A tryptophan, the only one in the target, sits on a helix in a binding site that also takes in a second helix and a strand near the N terminus. The target is the mRNA interferase RelE/StbE from Pseudomonadota, and the binder is a nanobody. All structures here are computed, and whether a change helps or hurts binding is a prediction that no measurement has checked.

Target sequence: MKTYELKFRKNALKEWNRLDATVRRQLSRKLMERLVEPRVESARLSDMPGCYKIKLVASGYRLIYQVIDGELVVLVIAIGKREADAAYRKAHIRLK

Starting nanobody: EVQLVESGGGLVQAGGSLRLSCVASGITIGNYIMAWYRQPPGNERDWVATILDDATALADSVKGRFTVSRDNAKNTLYLQMNSLEPEDTATYYCWDKQNRIWGQGTLVTVSS

The two are predicted to dock like this:
């Protein structure tokens, strides 16, 4: 089983740095789990090929990442709260 | 200004252990995304390990042998390397993903 390297787009890193510690810790743990098996079918985003989501139900945060198999990379595209699909809109714009 | 200084490299016999340190100045590394890379002689830099908050990930080639950690009180990132093999011979760099800076590197030579 191959472990993927974690990378962040510049804007996603800024969003990460603004998270409170509890949310960041929760996302960190889920991200590290995804580095081992990043293609989770139930988390797949059908309108953004190769992209998947992590949801934190209690806080309402979502994180969008892209899986790049050729490079063994999981690339974090966007982080945001579920209100107005903020993370999805950001990811859609950033992937164009 | 941000600086990263690696230390702890040296010559070690195969099967041996070393602990590398990366001391950061100009930043607080607490929740920072930091990584270790290595550059074998004549080759490109390879990813070794990443630490994100308190979660870690290691490349397959070093899993089970290496551990990455940090000490926020000392503003220092560590790489514990056990069961070293000649293929681990490289210059080891710590990398600050946020500021996009490299340390100067510390050489590890593993002899058979």
């Amino acid at each position: 089983m191959k472990t993927y390297e974690l990378k962040f787009r510049k804007n996603a890193l800024k969003e990460w740095n603004r998270l409170d510690a509890t949310v960041r810790r929760q996302l960190s743990r889920k991200l590290m789990e995804r580095l081992v098996e990043p293609r989770v079918e139930s988390a797949r985003l059908s309108d953004m090929p190769g992209c998947y989501k992590i949801k934190l139900v209690a806080s309402g945060y979502r994180l969008i990442y892209q899986v790049i198999d050729g490079e063994l990379v999981v690339l974090v595209i966007a982080i945001g709260k579920r209100e107005a699909d903020a993370a999805y809109r950001k990811a859609h714009i950033r992937l164009k | 200004e941000v600086q990263l200084v690696e230390s702890g490299g040296g010559l070690v016999q195969a099967g041996g252990s070393l602990r590398l340190s990366c001391v950061a100045s100009g930043i607080t590394i607490g929740n920072y995304i930091m990584a270790w890379y290595r550059q074998p002689p004549g080759n490109e830099r390879d990813w070794v390990a990443t630490i994100l908050d308190d979660a870690t990930a290691l490349a397959d080639s070093v899993k089970g042998r290496f551990t990455v950690s940090r000490d926020n009180a000392k503003n220092t990132l560590y790489l514990q390397m056990n069961s070293l093999e000649p293929e681990d011979t490289a210059t080891y760099y710590c990398w600050d993903k946020q500021n996009r800076i490299w340390g100067q590197g510390t050489l590890v030579t593993v002899s058979s």

Numbering is sequential along each chain and follows no antibody scheme. In the starting model, the binder's CDR2 rests L52 against the target's W16, S28 and M32, and pairs D54 with target R29. Q98 in CDR3 reaches target L13 and N17, while the framework's Y37, W47, D60 and K63 meet the target's K2, T3 and E5. Each round alters the template, the best design so far.

What do I33R, D54S and Q98E do to the starting nanobody? They are predicted to destabilize the complex greatly. Beforehand, I33 in CDR1 lies against target F8, D54 forms a salt bridge with target R29, and Q98 hydrogen-bonds to target N17. The variant has no reliable placement, so its contacts are unknown. A charge on a hydrophobic contact and a missing ion pair are both plausible costs.

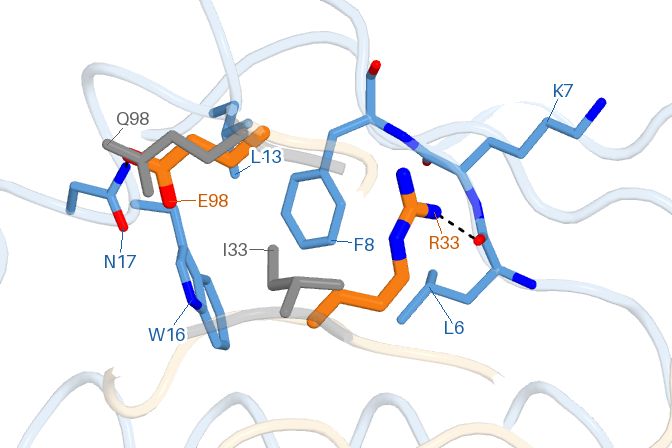
I33R and Q98E near target F8, L13, W16 and N17, with old side chains in gray, new ones in orange and target residues in blue. Here and below, any dashes link polar atoms that lie close in one sampled model; only those that persist from model to model count as bonds in the text.

How does T56N in CDR2 fare alone? It comes out behind in the prediction. T56 only grazes target M32, and the asparagine variant cannot be placed with confidence. A more polar side chain may suit the methionine less well, though so faint a contact explains little.

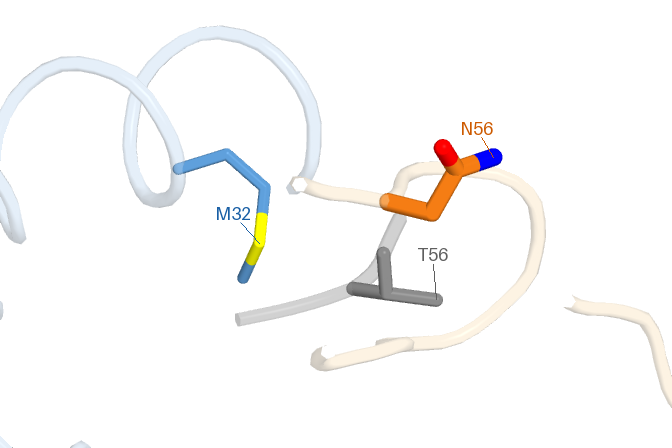
T56N beside target M32.

What follows from I33W, L52V and T56D? The design falls far behind in the prediction. The original residues meet target F8 and the patch of W16, S28 and M32, and no dependable pose emerges for their replacements. Tryptophan may crowd its site, valine may fall short, and aspartate brings charge near methionine, but these effects cannot be separated.

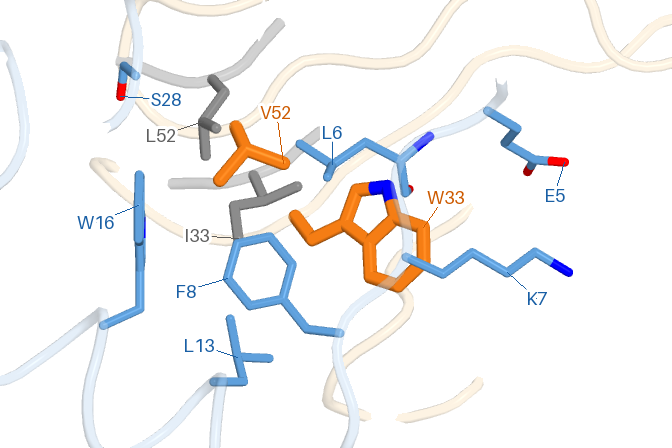
L52V and I33W among target L6, F8, W16 and S28.

Suppose N31F, I33F and D54M are made together: what happens? Strong destabilization of the complex is predicted. N31 in CDR1 brushes target R24, while I33 and D54 engage target F8 and R29, and the variant's position is uncertain. Methionine cannot form the salt bridge, and two new rings may be hard to accommodate.

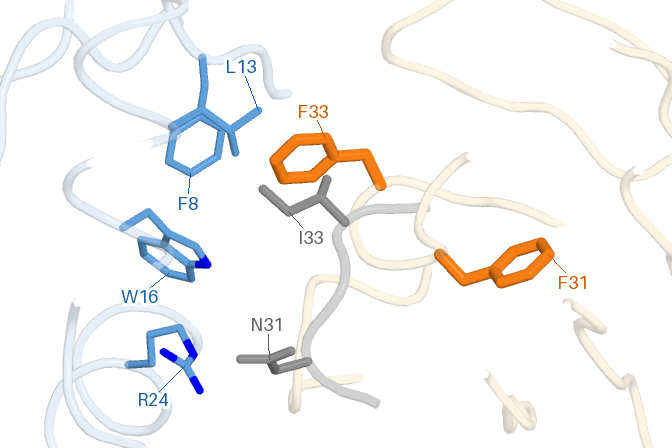
I33F and N31F with target F8, L13, W16 and R24.

Where do N31Q, D53V and R100Y leave the design? It comes out about level in the prediction, and the template stays. In CDR2, D53 skims target A21, R24, R25 and S28, whereas valine settles against the last three. Q31 loses the faint contact with target R24, and position 100 in CDR3 trades a light touch on target K10 for one on L13. Closer packing may be offset by losing an acid near arginines.

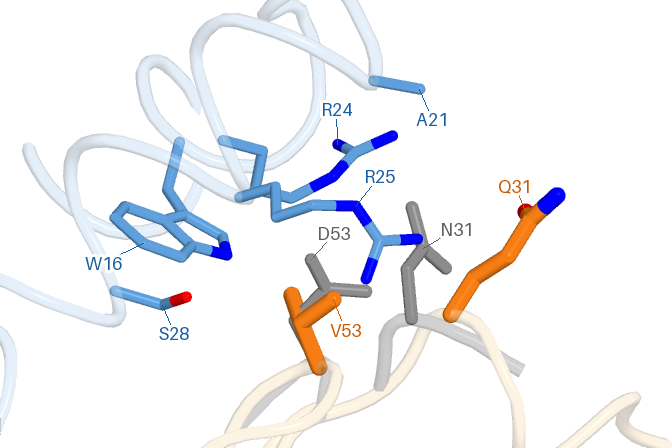
D53V and N31Q near target A21, R24, R25 and S28.

What is the effect of D54N, A55D and Q98H? The trio is predicted to destabilize the complex severely. Asparagine removes the charge facing target R29, aspartate replaces a CDR2 alanine lying against target S28 and M32, and histidine changes the partner of target N17. Any of these could matter, and there is no trustworthy pose to tell them apart.

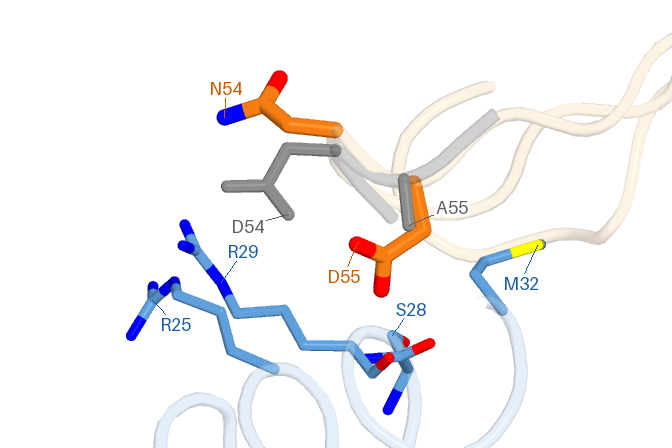
A55D and D54N, overlaid on the template's pose, with target R25, S28, R29 and M32.

How do N31I, L52K and L58G compare with the template? They come out far behind in the prediction. N31 and L58, the latter in CDR2, make only glancing contact with target R24 and T3, while L52 sits in a largely hydrophobic patch. A lysine there is the natural suspect, although it is not tested alone and the new contacts are unresolved.

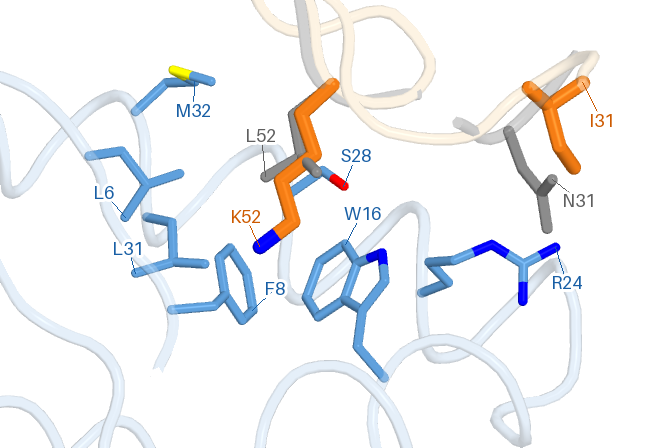
L52K and N31I, overlaid on the template's pose, with target W16, R24, S28 and M32.

What does D54G do by itself? It is predicted to destabilize the complex. Glycine has no side chain to pair with target R29, and the variant finds no convincing pose. This suggests that the salt bridge is useful in this template, although glycine may also loosen the loop.

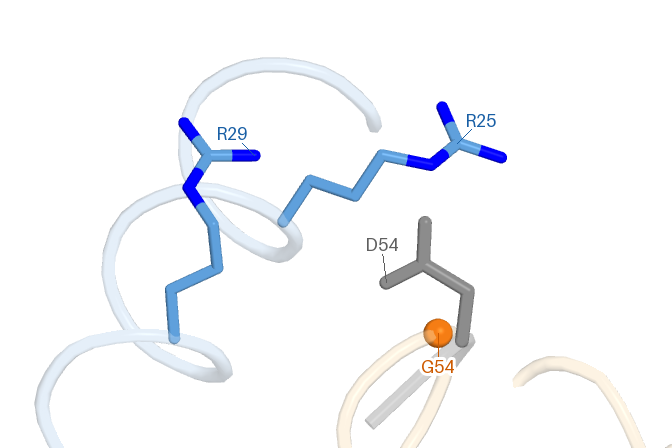
D54G beside target R25 and R29.

What comes of N31D, T56F and R100E? This design comes out ahead in the prediction and becomes the template. D31 and F56 still only graze target R24 and M32, and E100 gives up the arginine's light contact with target K10. Elsewhere, binder I33 gains packing against target W16 and L52 against target L31, while A55 leaves target S28. A more negative binder may suit this basic surface, but no single substitution can take the credit.

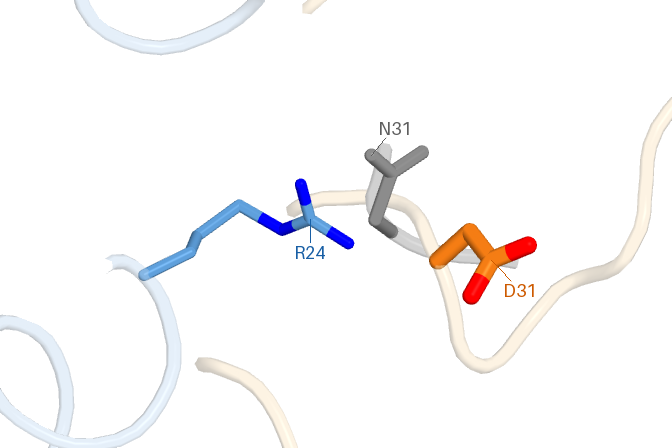
N31D beside target R24.

How does this template respond to L52Y? The prediction puts the variant far behind. L52 now nestles against target L6, S28 and L31, whereas the tyrosine version cannot be positioned reliably. The larger ring may not fit with the loop seated as it is in this template.

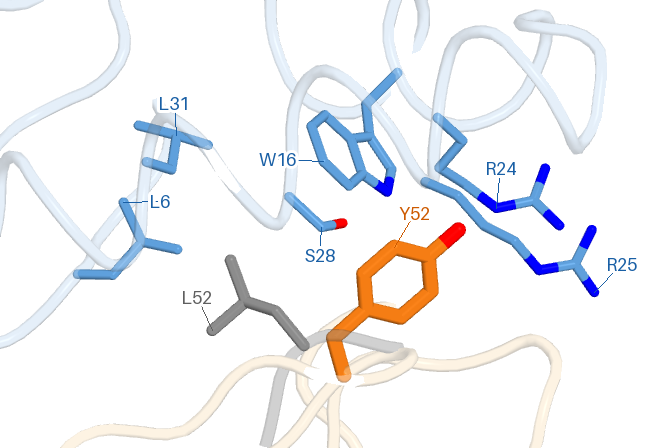
L52Y, overlaid on the template's pose, among target L6, W16, S28 and L31.

And what of Q98K? It is predicted to destabilize the complex by a wide margin. Q98 lies against target L13 and hydrogen-bonds to N17, while the lysine variant has no settled pose. Exchanging a neutral amide that both donates and accepts hydrogen bonds for a charged donor probably spoils that fit.

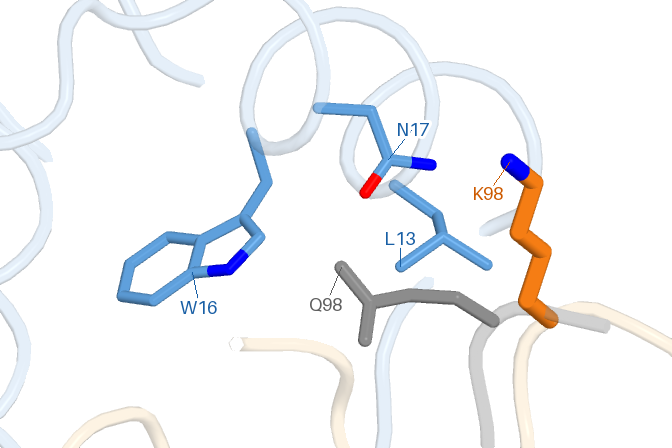
Q98K with target L13, W16 and N17.

What happens with D31R, L52D and F56L? Together they land far behind in the prediction. Arginine brings positive charge near target R24, aspartate replaces a leucine touching target L6 and L31, and position 56 loses its ring near target M32. Charge repulsion and a buried acid are likely penalties, though no firm pose confirms either.

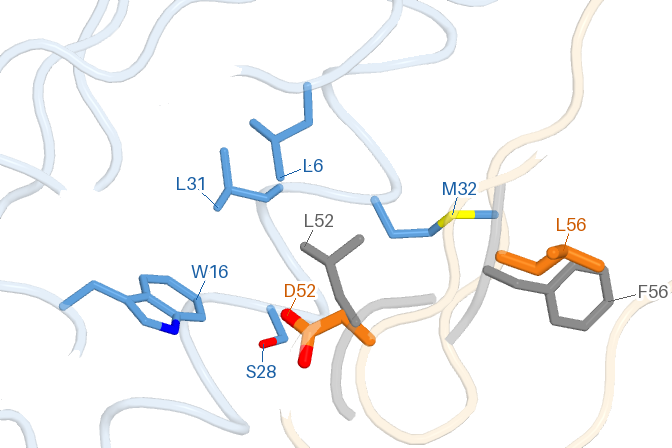
L52D and F56L, overlaid on the template's pose, with target L6, S28, L31 and M32.

What does the charge reversal D53K bring? A large destabilization of the complex is predicted. In this template D53 rests against target R25. The new contacts cannot be established, but lysine would plausibly be repelled by a helix carrying R24, R25 and R29.

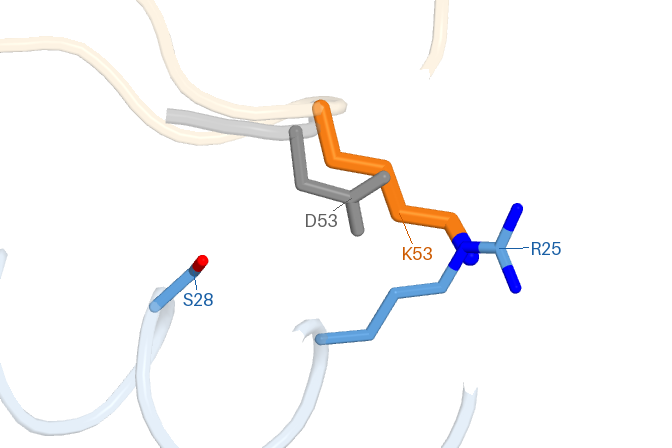
D53K, overlaid on the template's pose, beside target R25 and S28.

How do D31I, A55D and L58V fare? They trail far behind in the prediction. D31 and L58 lightly touch target R24 and T3, A55 lies against target M32, and the variant's placement is doubtful. Both designs carrying A55D do poorly, hinting that a charge beside the methionine is unwelcome, but neither isolates it.

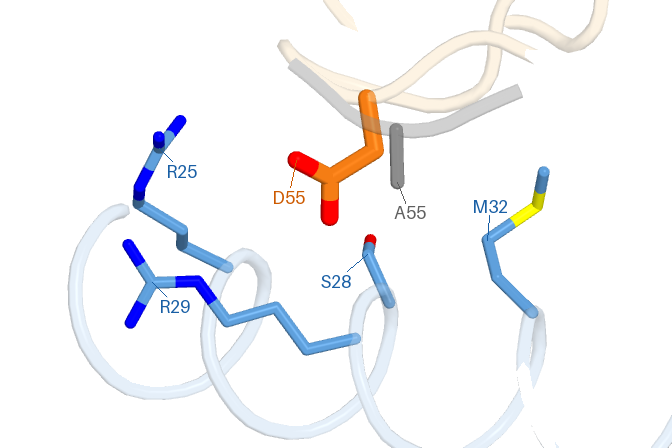
A55D near target R25, S28, R29 and M32.

Where do G30E, L52I and A55L take the design? They are predicted to stabilize the complex, and all three enter the template. E30 in CDR1, like the glycine, has no lasting target contact. Position 52 keeps target S28 but exchanges L6 and L31 for M32, which position 55 continues to touch. Binder Q98 and E100 gain packing on target W16 and L13, respectively, while D54 loses its salt bridge and D60 a hydrogen bond to target T3. Better hydrophobic packing may outweigh those polar losses.

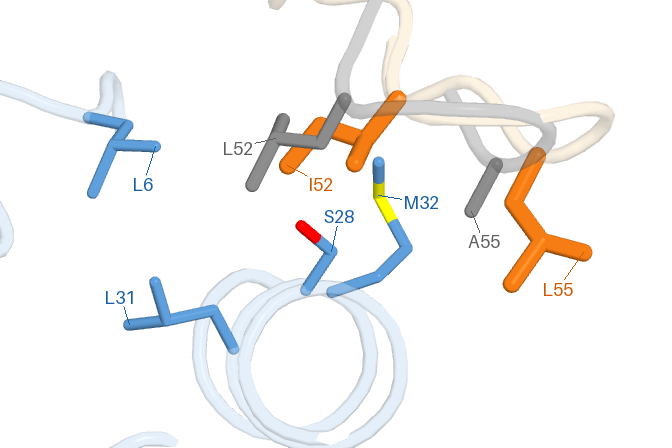
L52I and A55L with target L6, S28, L31 and M32.

What does Q98K do in this new setting? It comes out behind in the prediction. Q98 lies against target W16 and has a backbone hydrogen bond with N17, whereas lysine merely rests on N17. Nearby, binder K97 swaps its hydrogen bond to the backbone of target L6 for packing on L13, which binder E100 leaves. The lysine appears to unsettle its CDR3 neighbours.

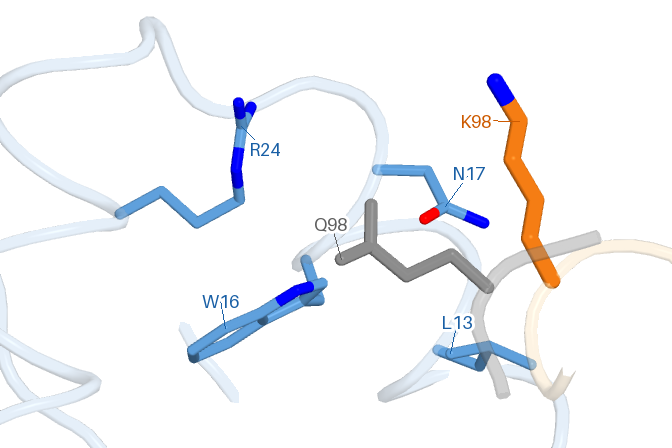
Q98K among target L13, W16, N17 and R24.

What follows from T50S in CDR2? The complex is predicted to be greatly destabilized. T50 brushes target L6 and M32, and serine brushes only M32. Binder I52 gains contact with target L6, while Q98 and E100 lose their packing on target W16 and L13. The threonine's methyl group may help seat the binder, though its own faint contacts do not explain so large an effect.

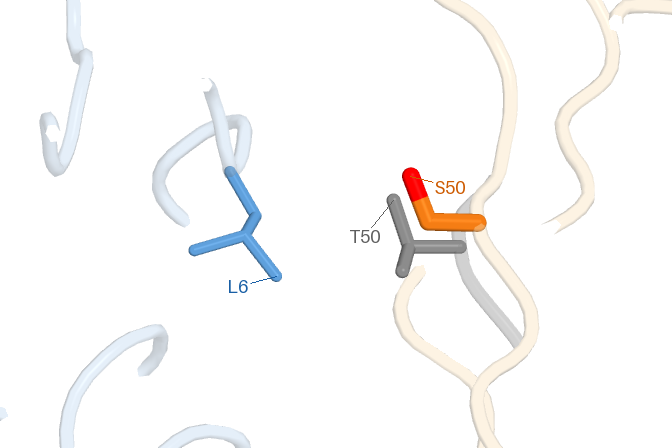
T50S beside target L6.

How does I52Y fare? It comes out ahead in the prediction and is kept. Isoleucine touches target S28 and M32, and tyrosine adds R25 and R29. Binder I33 shifts from target F8 to L6 and S28, T50 closes on target M32, and K63 loses a hydrogen bond to target T3. The earlier tyrosine variant, which fell far behind, differs from this one only in lacking G30E and A55L. One or both presumably allow the ring to lie along the helix.

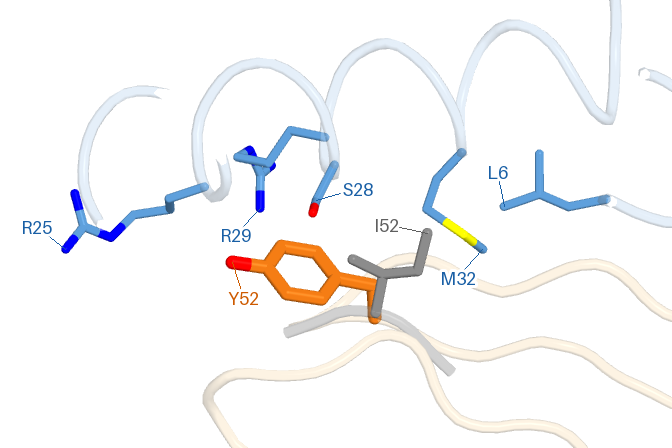
I52Y with target L6, R25, S28, R29 and M32.

This design is the best overall and comes out far ahead of the start in the prediction, with a confidently modelled interface. It carries G30E, N31D, L52Y, A55L, T56F and R100E.

Final nanobody: EVQLVESGGGLVQAGGSLRLSCVASGITIEDYIMAWYRQPPGNERDWVATIYDDLFALADSVKGRFTVSRDNAKNTLYLQMNSLEPEDTATYYCWDKQNEIWGQGTLVTVSS

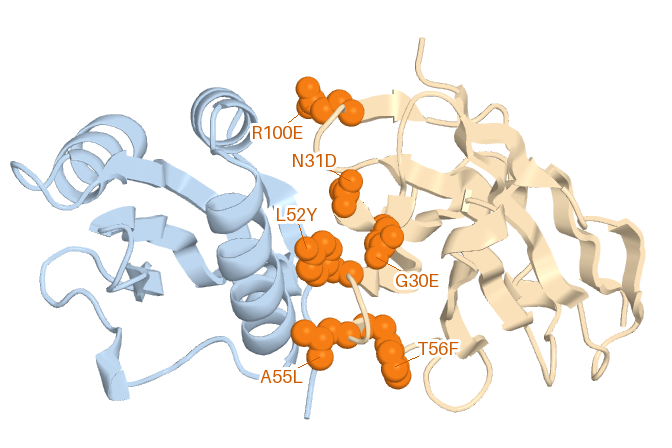
The whole final complex, with the target in pale blue, the binder in pale orange and side chains that differ from the start as orange spheres.

The predictions favor a CDR2 that surrounds target M32 with uncharged packing groups: threonine at 50, leucine at 55 and, in this setting, tyrosine at 52. Beside them they favor the acids D53 and D54, both paired with target R29 in the final model. Binder I33 and the neutral amide Q98 cover target W16, with E100 against target L13. Binder Y37, W47, D60, K63 and K97 hold the target's N-terminal stretch, although no round tests alternatives to them.

The predictions also lean toward a more acidic binder, though the acids at 30, 31 and 100 are never tested singly. They disfavor lysine at 53 or 98, serine at 50, glycine at 54 and asparagine at 56, and, on the weaker evidence of combined substitutions, charges at 33, 52 or 55 and aromatic rings at 33. A ring at 52 is favored only in the design that also carries E30 and L55.